# Designing a nanobody against an Mnd1 HTH domain-containing protein

The target is an Mnd1 HTH domain-containing protein from Opisthokonta.

Target sequence: MSKSKKGLSHDEKRKRLLEYFHETGDFFQLKELEKIGPKKGVVAQSVKEVIQSLVDDGLVTTDKIGTSNYYWSFPSNTANTKRIKFEELQNQVQSKRDKKEELQKAIEEARHGRESSVKKKNKKSAK

Starting nanobody, numbered sequentially along the chain: QVQLQESGGGLVQAGGSLRLSCAASGTDISLYYMGWYRQAPGKQREWVAGISRPGTTLYADFVKGRFTISRDNAKNTVFLQMNSLKPEDTAVYYCNRMVGPRYYGNVPWGKGTQVTVSS

Here is the predicted structure of the unmutated complex.
């Protein structure tokens, strides 16, 4: 019967740390999570691995803000996370579309013999 | 329907102070991170400050201790106290409901409030 429990399973460590993010509604640096972990039965040296597994699964978000990396989780927000990524992709598509149009105009102008006046930069041939 | 209404902007001389307010309706901000962004003409909107549910704050590097974000959940309102204002702080300021300290969710932006800092 009992599978010997020599400590918390990886899944249970994940659950406890994830619940802490959701209970507090707060964000943390890794060193803060390493202090919190033992209070939840997660030894400090395993906290980084456990947090990384939550990041890899999209359950915890991390970002570098200033010189520090921060971690947070928002429990009702899977749709919002996807929406944010979608908006980022749409902005990238628009930026590439704008660049394509700029290049197409430059090609069109070169074919019409006007290349000497509008190649790029802020120089304008006076003539 | 979630609506955000920013106020408190205006014209101020460099070194001066302004206090911005963001009144929310259609949402209980006590359940969310909240934050401020700004946008100058011709520039991308940029994050200024965020505040977690329990009140932990985080600021963009350019703030350098001059701004303070706060919240009054009972009034469903977020504030940005801006001190030691500089001409480069001139922008339209927006609040939003956040999904982390720096990332906004799916709430439509309000009209914002104009801050103009003259030398």

Every structure and outcome here is a computed prediction, untested by experiment.

## Trial 1: Y33->D

With Y33->D in the nanobody's CDR1, predicted binding drops sharply. The tyrosine rests against target G25, D26 and F27 and hydrogen-bonds to the D26 backbone. Aspartate loses that bond and touches F27 and F74 in a shifted pose. It is probably too short, and its charge may be unwelcome near D26.

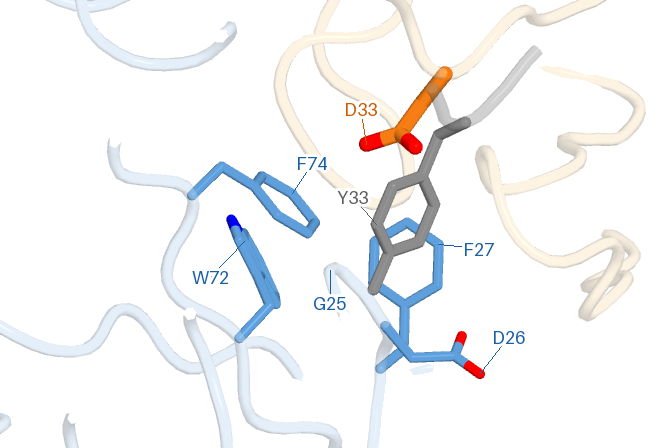
Y33->D near target G25, D26 and F27, with the old side chain gray, the new one orange and target residues blue. The close-ups each come from a single predicted structure, whose polar contacts are dashed; the text counts only contacts that most of the models share.

## Trial 2: Y33->W

The model says Y33->W weakens the interface. Tryptophan keeps tyrosine's packing partners, adds target W72 and F74, and hydrogen-bonds to the backbone of G25 instead of D26. Meanwhile, binder R53 loses its hold on G25. The larger ring seems to gain contacts at its neighbor's expense.

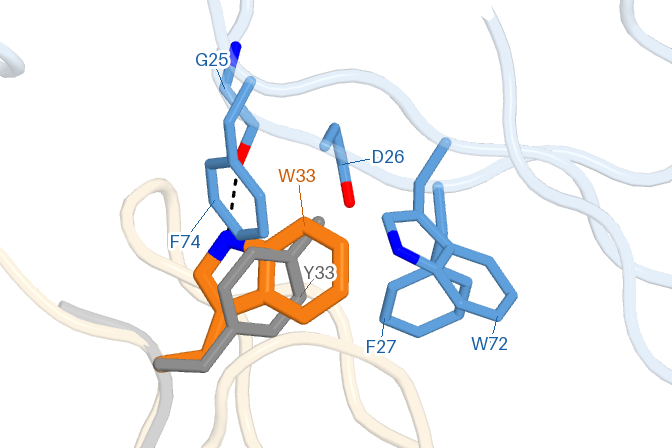
Y33->W among target G25, D26, F27, W72 and F74, with the old binder laid onto the new pose.

## Trial 3: P54->Y and V99->Q

Together, P54->Y and V99->Q greatly destabilize the modelled complex. In the current lead, CDR2's P54 sits against target D26, and CDR3's V99 hydrogen-bonds to W72 through its backbone. The variant has no reliable pose, and either mutation could be responsible.

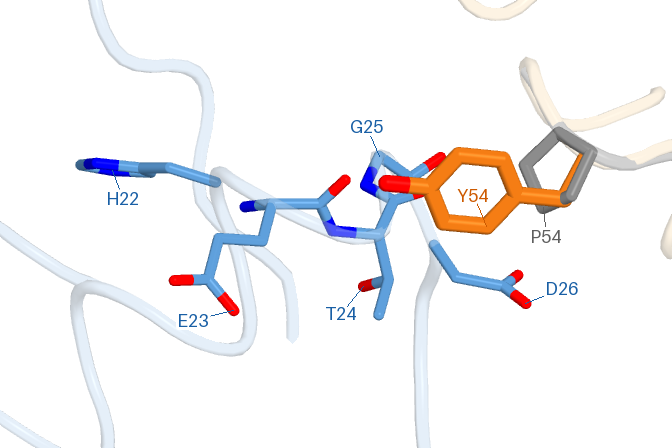
P54->Y near target residues H22 to D26, with the variant laid onto the earlier pose.

## Trial 4: L58->F

After L58->F, the nanobody is expected to bind far less readily. This CDR2 leucine nestles against target F27, I65 and Y70. Phenylalanine is also hydrophobic, yet the model cannot settle on a pose, suggesting that the patch has little room for a rigid ring.

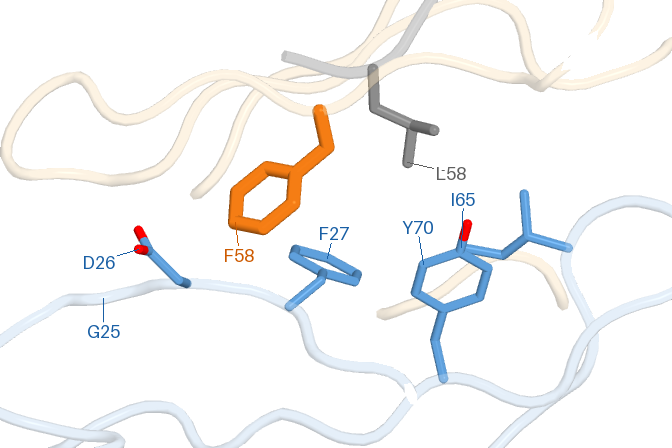
L58->F beside target F27, I65 and Y70.

## Trial 5: R53->Q and T56->Y

Pairing R53->Q with T56->Y in CDR2 seems to hurt predicted binding badly. R53 forms a backbone-to-backbone hydrogen bond with target G25, while T56 hydrogen-bonds to D26 and touches F27. No convincing pose remains. Tyrosine may be too long to replace threonine here, but the two effects cannot be separated.

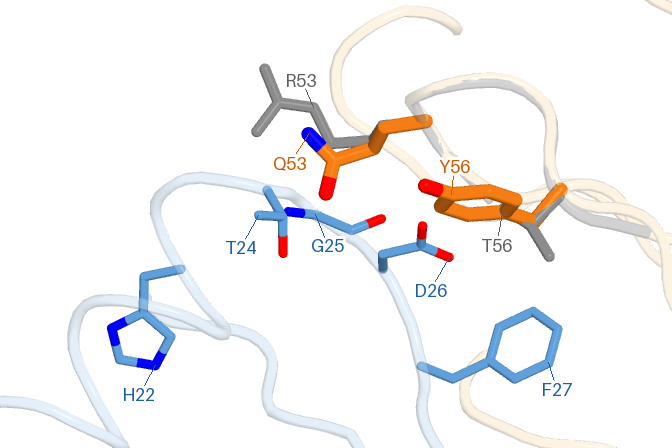
R53->Q and T56->Y near target G25, D26 and F27, with the variant laid onto the earlier pose.

## Trial 6: R102->Y

On this prediction, R102->Y in CDR3 would leave binding about the same. Arginine forms a salt bridge with target D63 and leans on I65, whereas tyrosine makes no lasting contact and the pose shifts. The salt bridge may matter less than it appears to. The current lead keeps R102.

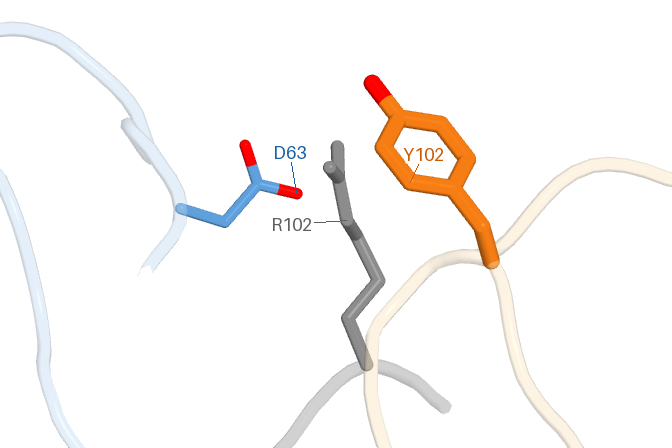
R102->Y near target D63, with the old binder laid onto the new pose.

## Trial 7: Y33->K and T56->Q

Modelled binding falls steeply with Y33->K and T56->Q, and no dependable pose emerges. Both original residues hydrogen-bond to target D26 and touch F27. Flexible replacements may hold that loop poorly, even though lysine could in principle pair with D26.

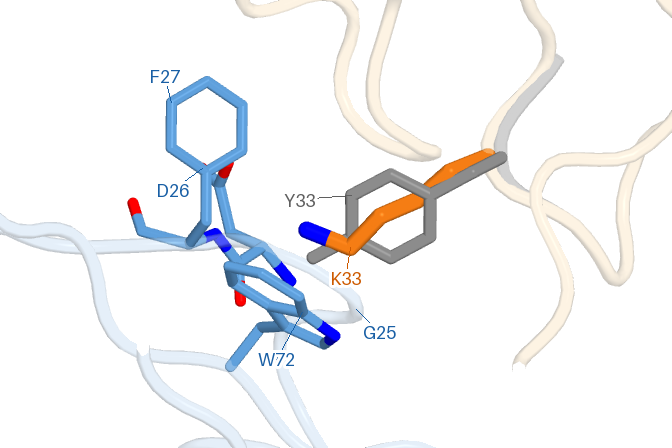
Y33->K near target G25, D26, F27 and W72, with the variant laid onto the earlier pose.

## Trial 8: L58->I and R102->W

According to the model, L58->I with R102->W loosens the interface. Isoleucine retains leucine's contacts with target F27, I65 and Y70, while tryptophan gives up arginine's contacts with D63 and I65. Since R102->Y gave up the same contacts at little cost, the lost salt bridge alone is an unconvincing explanation.

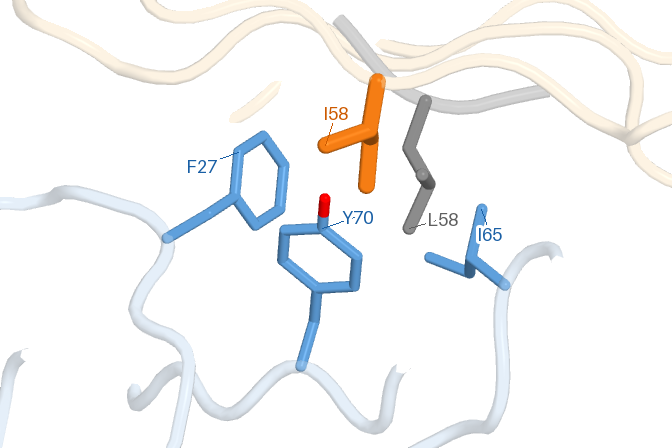
L58->I against target F27, I65 and Y70.

## Trial 9: V99->Y

V99->Y stabilizes the predicted complex. Valine's backbone hydrogen bond to target W72 gives way to tyrosine packing against F74 and I84. The longer, aromatic side chain plausibly covers hydrophobic surface better than valine can. This variant becomes the current lead.

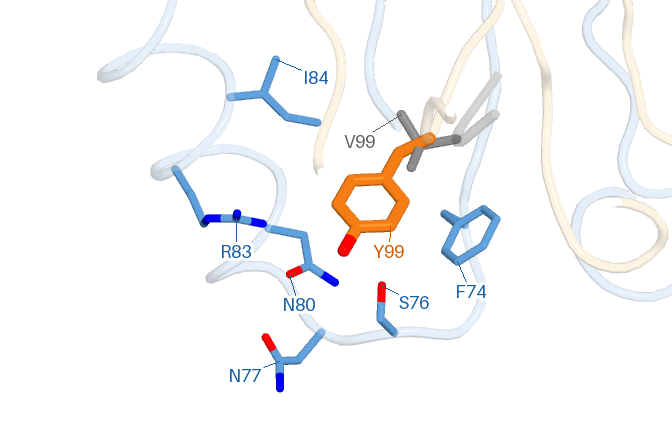
V99->Y near target F74, R83 and I84.

## Trial 10: Y33->I and R53->T

Carrying Y33->I and R53->T, the nanobody is predicted to bind much less readily. Isoleucine touches target G25, F27 and W72, but cannot make the hydrogen bonds that Y33 now forms with the D26 and F27 backbone. Threonine keeps the bond to G25 and adds others to the T24 and G25 backbone. The pose shifts, and binder R102 swaps target D63 for E88. Losing tyrosine is a plausible cause, though it is not isolated here.

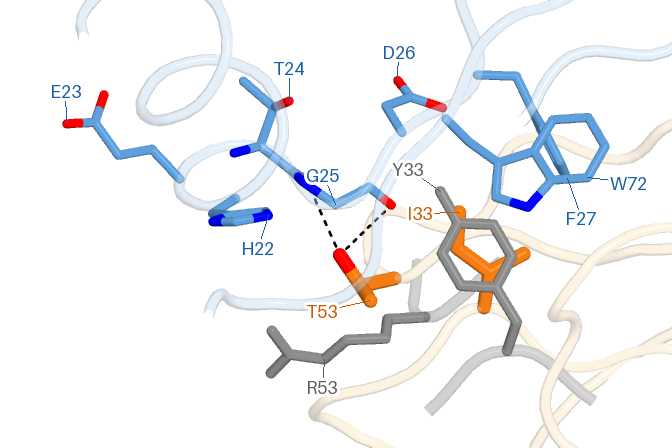
Y33->I and R53->T near target T24, G25, D26, F27 and W72.

## Trial 11: Y33->N

Y33->N appears very damaging to computed binding. Asparagine touches target F27 and F74 but makes neither backbone hydrogen bond. The pose moves, pulling binder Y32 and Y99 off F74. Because this neutral residue fares poorly too, charge alone is unlikely to explain the aspartate result. Tyrosine's shape and reach probably matter.

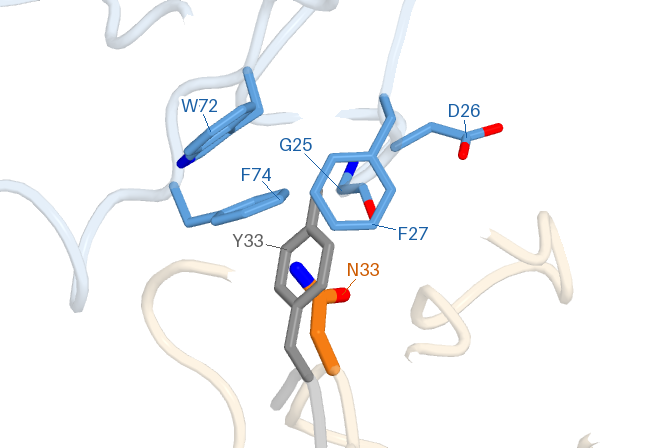
Y33->N among target G25, D26, F27, W72 and F74.

## Trial 12: R53->P and Y103->D

By this prediction, R53->P with Y103->D would make binding stronger. Proline stays against target G25 but loses the backbone hydrogen bond, and binder Y33 also leaves G25. In CDR3, Y103 had been touching target E88, while aspartate finds no regular partner.

The contacts do not explain the gain. Proline might stiffen CDR2 in a useful shape, but neither mutation can be credited alone. Both join Y99 in the current lead.

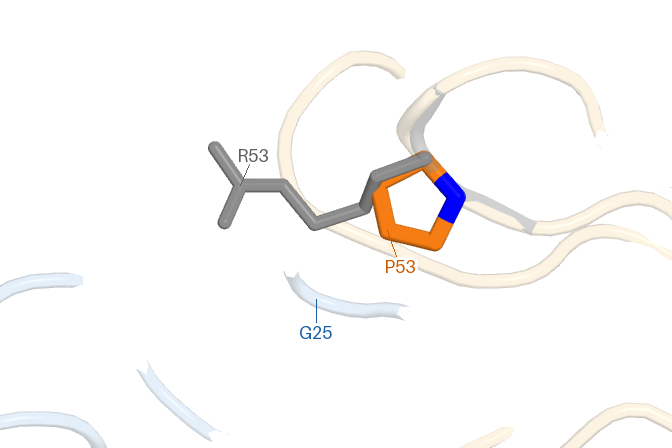
R53->P beside target G25, with the old binder laid onto the new pose.

## Trial 13: P53->R and Y99->V

Reverting two positions, P53->R and Y99->V, sends predicted binding far downward. Arginine restores the bond to target G25 and adds one to the H22 backbone, and valine still touches F74. However, the pose shifts, binder Y33 loses its bond to F27, and P101 leaves F27 and W72. Evidently D103 cannot sustain the predicted gain by itself.

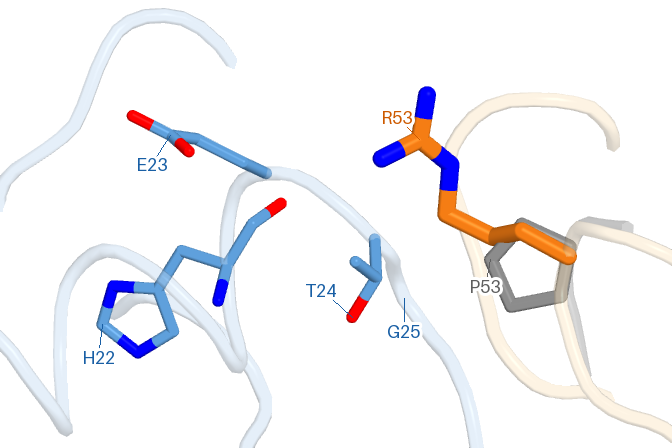
P53->R near target residues H22 to G25, with the old binder laid onto the new pose.

## Trial 14: T56->H

The model finds that T56->H leaves the interface about as strong as before. Like threonine, histidine hydrogen-bonds to target D26 and touches F27, and it also packs against D26. Preserving the hydrogen bond may be what lets a larger residue fit. The current lead retains T56.

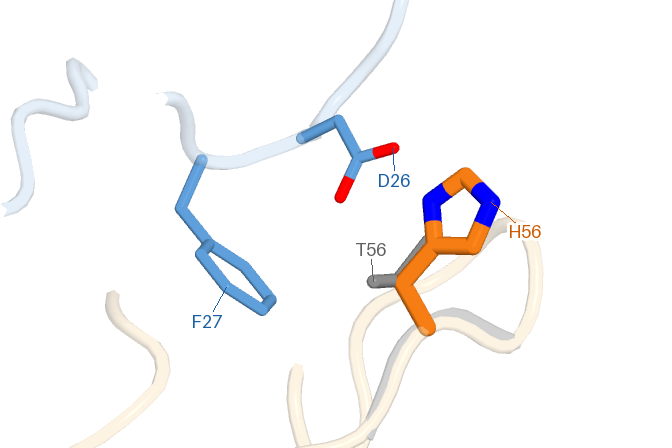
T56->H beside target D26 and F27, with the old binder laid onto the new pose.

## Trial 15: S52->E

S52->E severely destabilizes the computed complex, leaving no trustworthy pose. This CDR2 serine hydrogen-bonds to target D26 and lies against F27. Glutamate likely crowds the site and places a negative charge beside another.

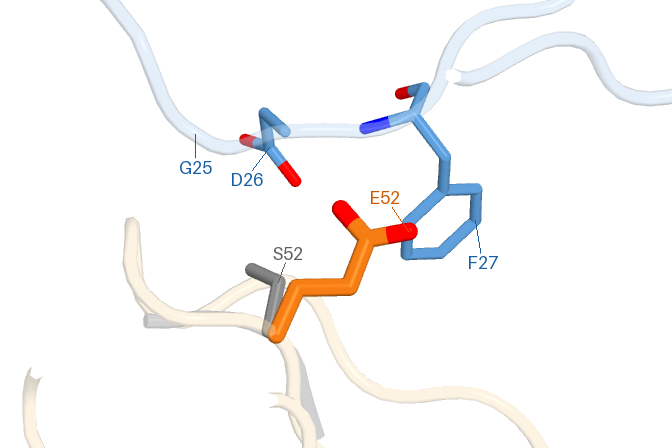
S52->E near target G25, D26 and F27, with the variant laid onto the earlier pose.

## Trial 16: T27->M

With T27->M in CDR1, the nanobody is expected to bind much less readily. Neither side chain consistently touches the target, yet the pose shifts. Binder Y32 leaves target F74, and Y33 and R102 lose hydrogen bonds to the backbone of target F27 and K64, respectively. The effect is presumably indirect, perhaps through the shape of CDR1.

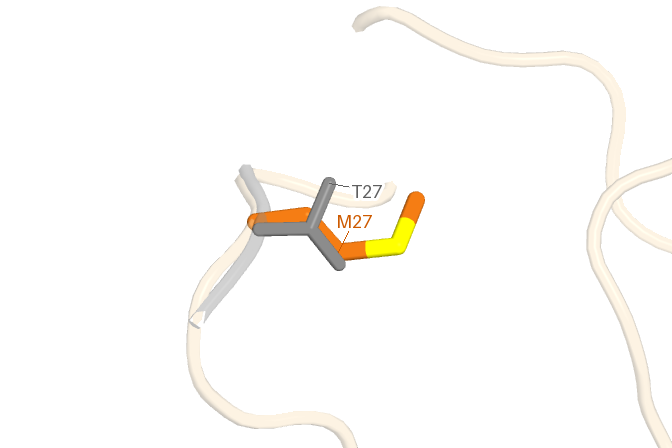
T27->M with no target residue close enough to draw, and the old binder laid onto the new pose.

## What this target wants from a binder

The best design comes from trial 12. It carries R53->P, V99->Y and Y103->D, and is predicted to bind far better than the starting nanobody.

Final sequence: QVQLQESGGGLVQAGGSLRLSCAASGTDISLYYMGWYRQAPGKQREWVAGISPPGTTLYADFVKGRFTISRDNAKNTVFLQMNSLKPEDTAVYYCNRMYGPRDYGNVPWGKGTQVTVSS

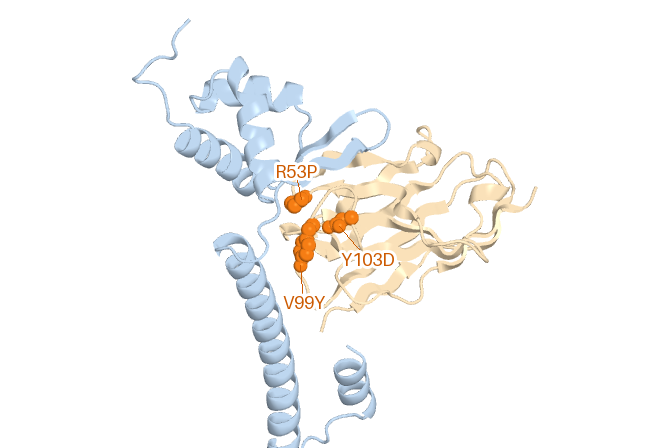
The final complex, with the target pale blue, the binder pale orange and side chains that differ from the start as orange spheres.

The predictions favor a close fit around the target's G25–F27 loop. That means tyrosine at binder position 33 to reach the loop's backbone, and hydrogen-bond donors facing D26: serine at 52, and threonine or histidine at 56. Prolines at 53 and 54 rest against this loop, though P53 is supported only in combination with D103.

On the neighboring hydrophobic surface, they favor leucine at binder 58 against target F27, I65 and Y70, and tyrosines at 32 and 99 against F74. Binder W47 covers I65, and P101 covers F27 and W72. R102's salt bridge to target D63 looks more dispensable.

The predictions argue against replacing binder Y33, and against glutamate at 52, phenylalanine at 58 and methionine at 27. Extra contacts appear to offer little when they disturb the existing hold on the target loop.